Mutating a minibinder against Tim9

The target is mitochondrial import inner membrane translocase subunit Tim9, from leotiomyceta.

Target sequence: MDGLTAAEQRELASRMERKQLKEFMTMYSKLVQRCFDNCVNDFTTKSLISREEGCIMRCVDKYMKASSRLNERFQEQNAAMMQGGQLPGR

Starting binder: MNFEKILEKILEELLEIIENSDGDNEELMEELKEAIEKLVEKEIEESDDDDVSDIKFAKKFLEKMLKFL

Computed backbone of the complex, before any changes:
Amino acid sequence: MDGLTAAEQRELASRMERKQLKEFMTMYSKLVQRCFDNCVNDFTTKSLISREEGCIMRCVDKYMKASSRLNERFQEQNAAMMQGGQLPGR
Amino acid sequence: MNFEKILEKILEELLEIIENSDGDNEELMEELKEAIEKLVEKEIEESDDDDVSDIKFAKKFLEKMLKFL
């Protein structure tokens, strides 16, 4: 009737999940690169110094914390379509 | 400075693992975890002592990323 067997539906869901995972990792890579660019202005040193490391870590943590709060709201709305998962949802 | 290059290189390899993996998410997460350990060790062995701190710092971000998954 709809043309999709249960096995085909599972395969489609699996491919969507893999796509979302890849999109997340790509976003994460870009975030870290932006934080690096913002925190490191002197490229004459061979490696990051502690101040730069702290700056990058705080930058990524700040963005992920902000993104997580927005994402939790969207996940609450979209989770009605999927399993809500293990998160408290608060 | 090699931190961003190392991180990007490892992330590309992780993306390839995701593309090719047949396992469920739990198996995939273990696969990614093991890959991070091996790729970080490989980078440390192939790099100068000066780069080791950057590689270890990159590992922290890879592990943090996995916690969000």

All structures here, and every verdict on whether binding rises, falls or holds, are computed rather than measured.

Trial 1 makes L15F/I18D/D54W in the starting binder, our incumbent, and is predicted to bind worse. In helix 1, binder I18 lies against target R18, L21, K22 and M25, whereas aspartate reaches only R18, albeit with a salt bridge. F15 also loses target K22. In helix 3, W54 reaches target F36 but gives up a hydrogen bond to the backbone of target L48, and binder M1 loses much of its packing. The new contacts probably fail to repay these losses.

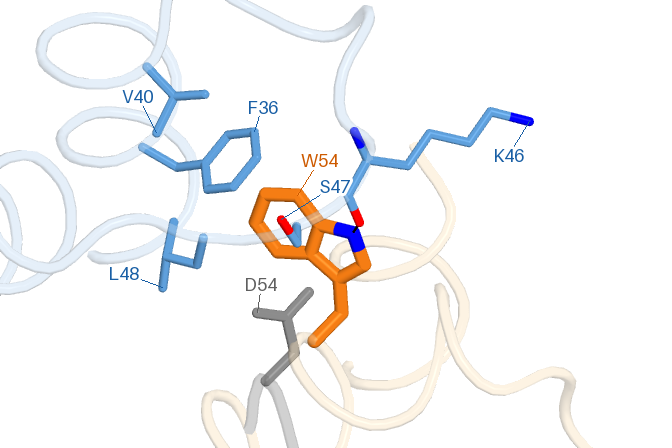
D54W near target F36, S47 and L48, with the old side chain gray, the new one orange and target residues blue. Only one of the repeated predictions is pictured each time, with dashes for its possible hydrogen bonds; only those that persist from model to model count as bonds in the text.

In trial 2, think of L14T/D22A/N25Y as neutral for predicted binding. The smaller T14 still touches target M25, and binder loop position 22 only grazes target R18 either way. In helix 2, Y25 replaces a hydrogen bond to target E17 with packing on that residue, apparently an even trade. The incumbent stays.

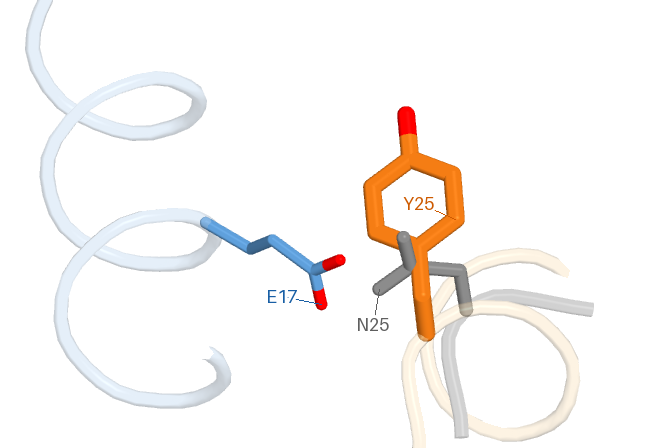
N25Y beside target E17.

If L15T/G23Q/L69V is tested, as in trial 3, it should come out level with the incumbent. T15 keeps target K22 but loses M25, and Q23 drops the loop's backbone hydrogen bond to target R18. At the binder's C-terminus, valine covers target L21 and F24 as leucine does. The lost contacts seem dispensable, but nothing is carried forward.

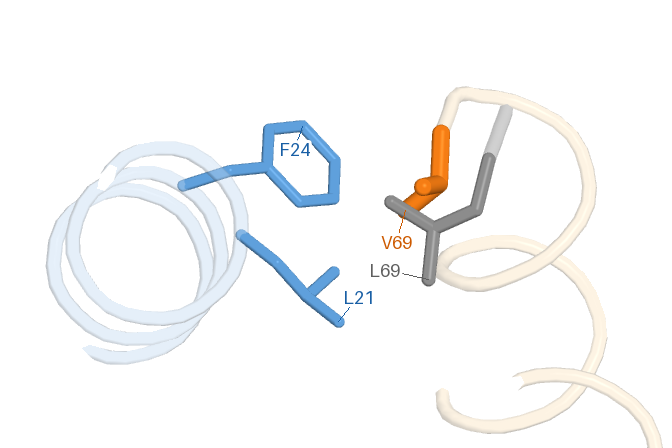
L69V with target L21 and F24.

In trial 4, L14Y/D50T/F68Y renders the binder less potent in the prediction. Y14 touches only target M25, as leucine does, and T50 loses helix 3's salt bridge to target K46. Y68 adds packing on target Y28 and a hydrogen bond to target D61, while binder I18 slips off target K22. A mutation can gain contacts within a design that loses overall.

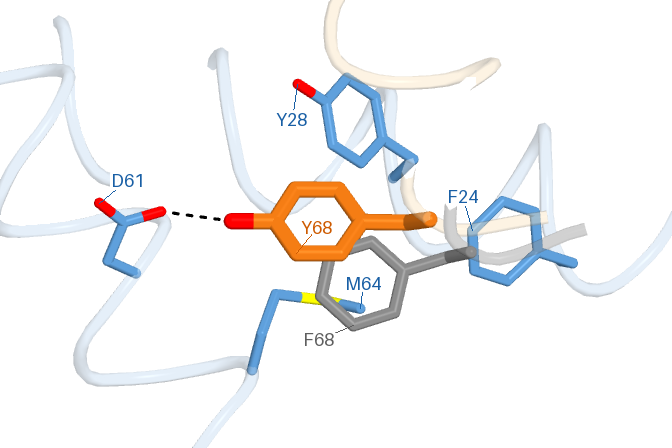
F68Y among target F24, Y28, D61 and M64.

Versus the incumbent, trial 5's L14Y/L15I/F68I is expected to bind worse. Branched I15 only brushes target K22 and M25, while I68 retains target F24 and M64 and Y14 retains target M25. L14Y is shared with the previous trial, so a bulky ring may fit poorly here, although its contacts do not show why.

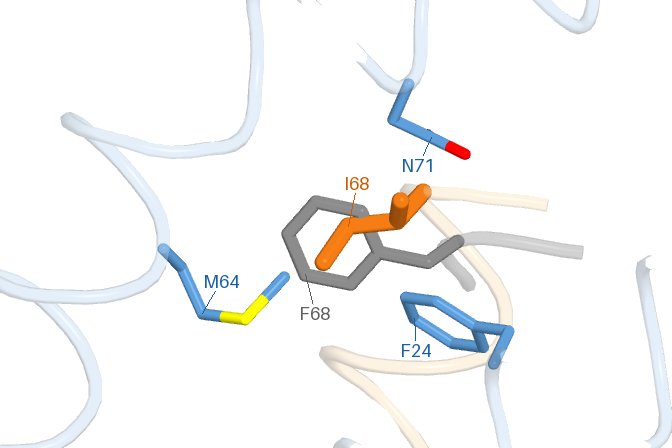
F68I near target F24, M64 and N71.

Trial 6, L15W/E19D/D54W, is best read as a predicted downgrade. W15 preserves packing on target K22 and M25, and D19 preserves the salt bridge to K22. As in trial 1, W54 loses the hydrogen bond to the target L48 backbone, and binder M1 leaves target V40, S47 and L48. The repetition suggests that tryptophan crowds the binder's own N-terminus away from this target loop.

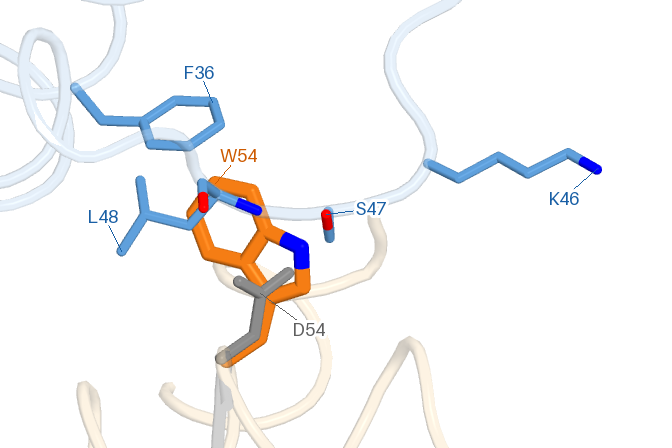
D54W against target F36, K46, S47 and L48.

Trial 7 tests G23S/D50G, which should finish level with the incumbent. S23 keeps the hydrogen bond to target R18, which comes from the backbone and needs no particular side chain. G50 gives up the salt bridge to target K46 but bonds through its backbone to target S47, and binder N2 and E4 gain hydrogen bonds to target K46 and Q33. The salt bridge looks replaceable, and the incumbent stands.

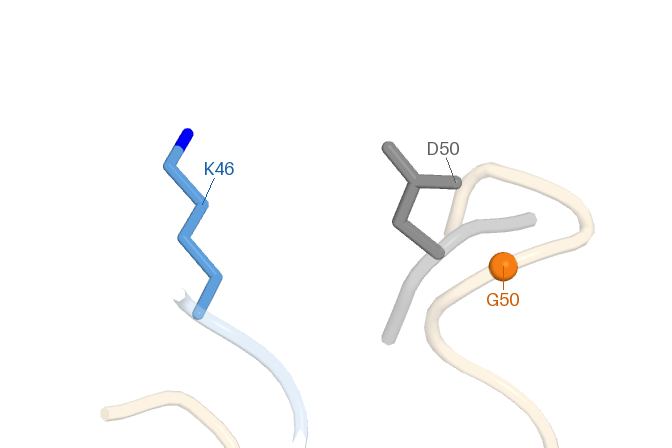
D50G beside target K46.

M1N/F3V/M65F, in trial 8, leaves the binder with weaker predicted binding. Polar N1 retains only target F36, losing V40, S47 and L48, and the small V3 no longer reaches target V32 or I56. In helix 3, F65 touches the same target F24, M25 and Y28 as methionine. Stripping hydrophobic surface from the N-terminus is a plausible cause, though F65 may contribute.

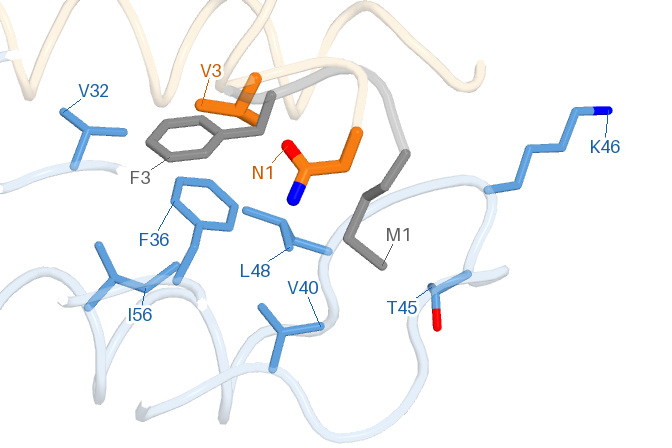
M1N and F3V near target V32, F36, V40, L48 and I56.

Compared with the incumbent, L11F/N25R/F68N in trial 9 is predicted to bind better. In helix 1, L11 touches only target S29, whereas the phenyl ring also spans target M25 and Y28. R25 turns a hydrogen bond with target E17 into a salt bridge, and N68 still touches target F24 and M64 despite being smaller and polar. Broader packing and complementary charge may both help. All three mutations pass into the new incumbent.

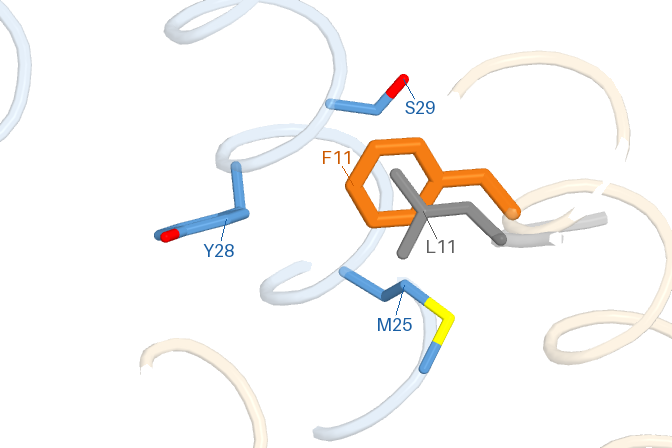
L11F with target M25, Y28 and S29.

Think of trial 10's G23A/D51Q/L69E as making no difference to modelled binding. A23 keeps the backbone hydrogen bond to target R18, while Q51 loses a salt bridge to target K46, and binder R25 loses its own to target E17. Even charged E69 packs on target L21 and F24, suggesting that the terminus need not be hydrophobic. The incumbent is unchanged.

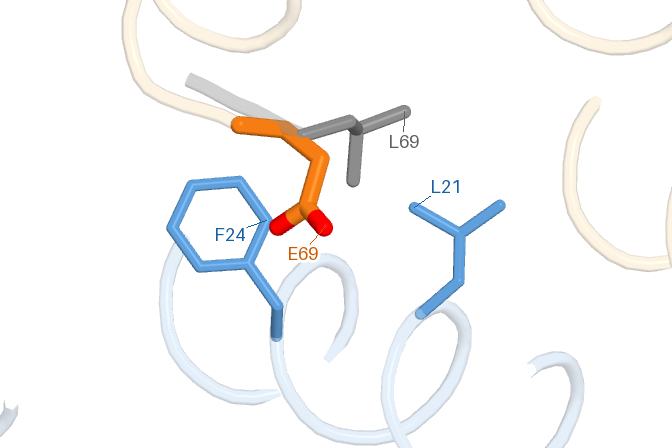
L69E next to target L21 and F24.

When E19D/F61M/L69A is tested in trial 11, it should come out ahead. E19 has only a marginal contact with target K22 in the incumbent, and the shorter D19 forms a salt bridge. In helix 3, M61 keeps the backbone hydrogen bond to target Y28 and packs on target M57 and V60, but loses packing on Y28 and I56. A69 retains only target F24. Lost packing does not explain a gain, though flexible methionine may settle more easily than a rigid ring. This design becomes the incumbent.

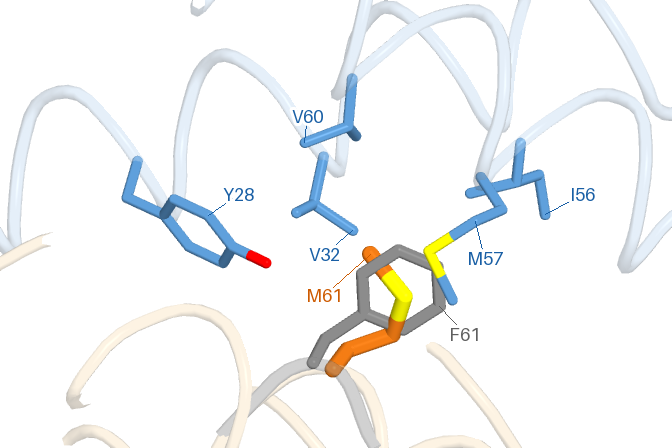
F61M among target Y28, V32, I56, M57 and V60.

In trial 12, M1W/M65F makes the binder far less potent, by prediction. W1 adds target F36 and K46 to methionine's contact with F43, and F65 adds target F24 to M25 and Y28. Binder E4 loses its hydrogen bond to target Q33, but the contacts hardly account for so large a drop. Either ring may be too bulky for its site, and neither is kept.

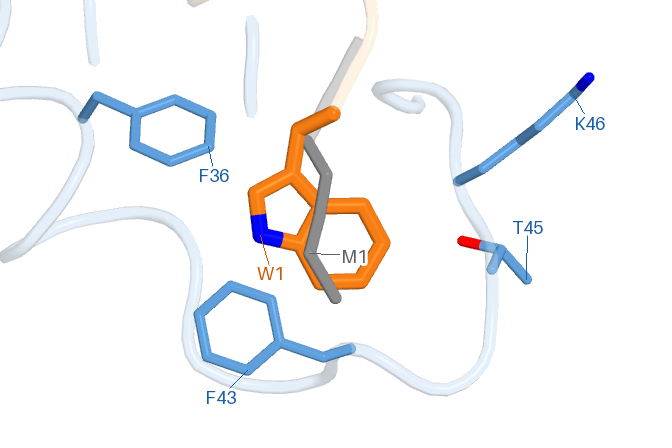
M1W near target F36, F43, T45 and K46.

Versus the incumbent, F11L/D19E/M61F in trial 13 is computed to bind worse. All three mutations restore starting residues. L11 loses target M25, E19 still pairs with target K22, and F61 regains packing on target Y28 and I56. This supports keeping F11, D19 and M61 as a set, without showing which matters most.

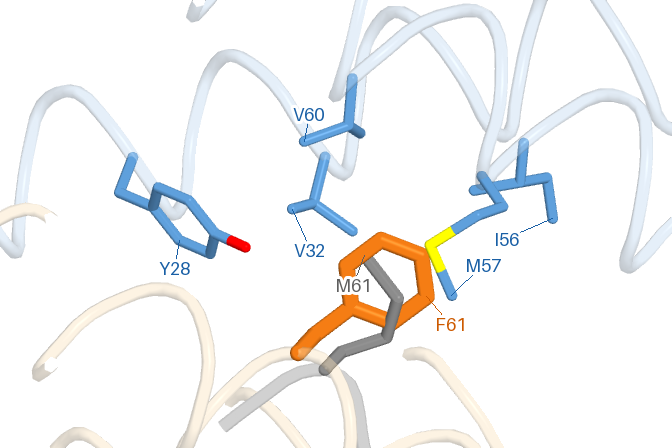
M61F with target Y28, V32, I56, M57 and V60.

Count trial 14's L7F/K64H as a predicted upgrade. In helix 1, L7 touches only target V32, while F7 also covers target Y28 and S29. In helix 3, H64 exchanges lysine's salt bridge to target D61 for hydrogen bonds to both D61 and Y28, and packs on target Y28 and M57. The two rings engage the same tyrosine from different helices, a likely source of the gain. Both join the incumbent.

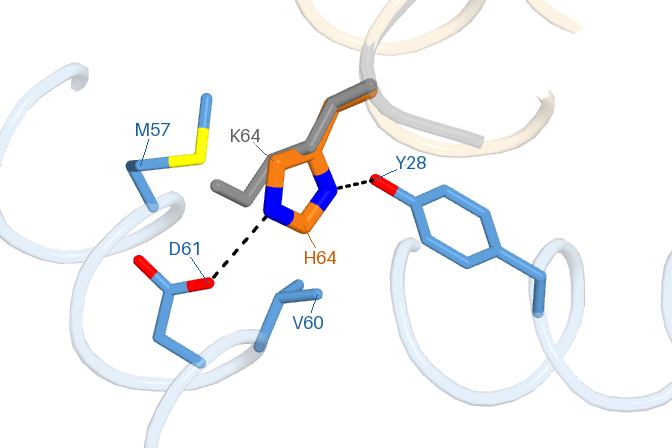
K64H among target Y28, M57, V60 and D61.

Put to the test in trial 15, F7Q/D54L/M65F should fall far behind the incumbent. Q7 abandons target Y28 and S29. L54 reaches target F36 but cannot hydrogen-bond to the target L48 backbone, and binder F3 loses L48 too. F65 spreads onto target L21 and F24, yet is again part of a losing design. Weakening both the tyrosine patch and the loop contact may explain the size of the drop.

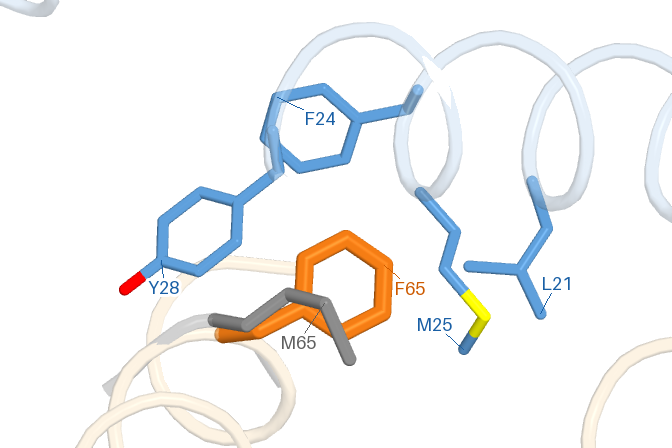
M65F against target L21, F24, M25 and Y28.

In trial 16, D19E/F57L/A69L is expected to render the binder less potent. E19 keeps the salt bridge to target K22, and L69 regains target L21. In helix 3, however, L57 touches only target E53, losing the ring's contacts with target L48 and I56. Leucine probably falls short of that hydrophobic pair, and the incumbent stays.

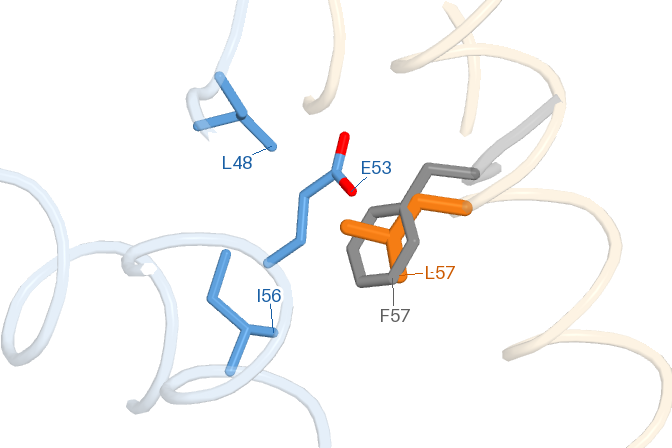
F57L near target L48, E53 and I56.

Against the incumbent, trial 17's D19R/R25Y/M65K is predicted to bind far worse. The variant has no reliable bound arrangement, so only the old contacts can guide us. R19 would put a positive charge where aspartate pairs with target K22, and K65 another where methionine packs on target M25 and Y28. Binder R25 only skims target E17 and L21, and tyrosine is tolerated there in trial 2, so the new charges are the likelier causes.

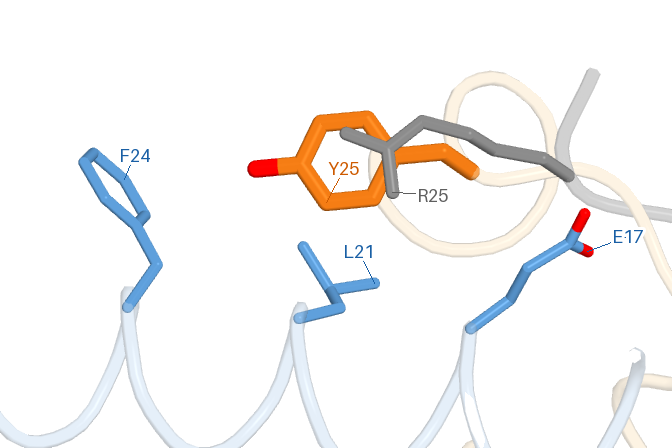
R25Y near target E17, L21 and F24, with the variant laid onto the earlier design's pose.

The best design overall is the incumbent from trial 14, carrying L7F/L11F/E19D/N25R/F61M/K64H/F68N/L69A. It is predicted to bind far better than the starting binder, with a confidently modelled interface.

Final binder: MNFEKIFEKIFEELLEIIDNSDGDREELMEELKEAIEKLVEKEIEESDDDDVSDIKFAKKMLEHMLKNA

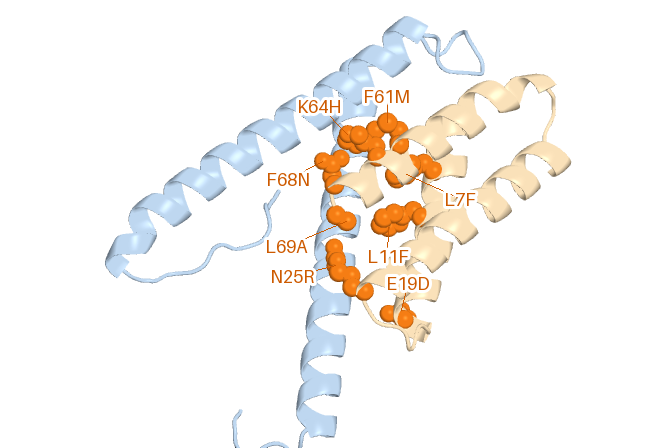
The whole final complex, with the target pale blue, the binder pale orange and side chains that differ from the start as orange spheres.

The predictions favor a binder that covers the target's helical face around M25, Y28 and V32, although no mutation is tested alone. That means aromatic rings at binder positions 7 and 11, flexible methionines at 61 and 65, and a histidine at 64 that hydrogen-bonds to target Y28 and D61. Around target F36, L48 and I56, they favor keeping binder M1, F3 and F57, with D54 bonding to the target L48 backbone. At the other end, they favor hydrophobic I18 across target L21 and M25, and an acid at binder position 19 facing target K22. Arginine at binder position 25 suits target E17, but that salt bridge does not persist in the final model.

Binder positions 23 and 69 appear tolerant, and position 68 can be small and polar. The predictions discourage hydrophobic replacements for binder D54, tyrosine at 14, tryptophan at 1, phenylalanine at 65, positive charge at 19 or 65, and smaller side chains at 3 or 57. Extra bulk is favored only at particular sites, chiefly along helix 1 beside target Y28.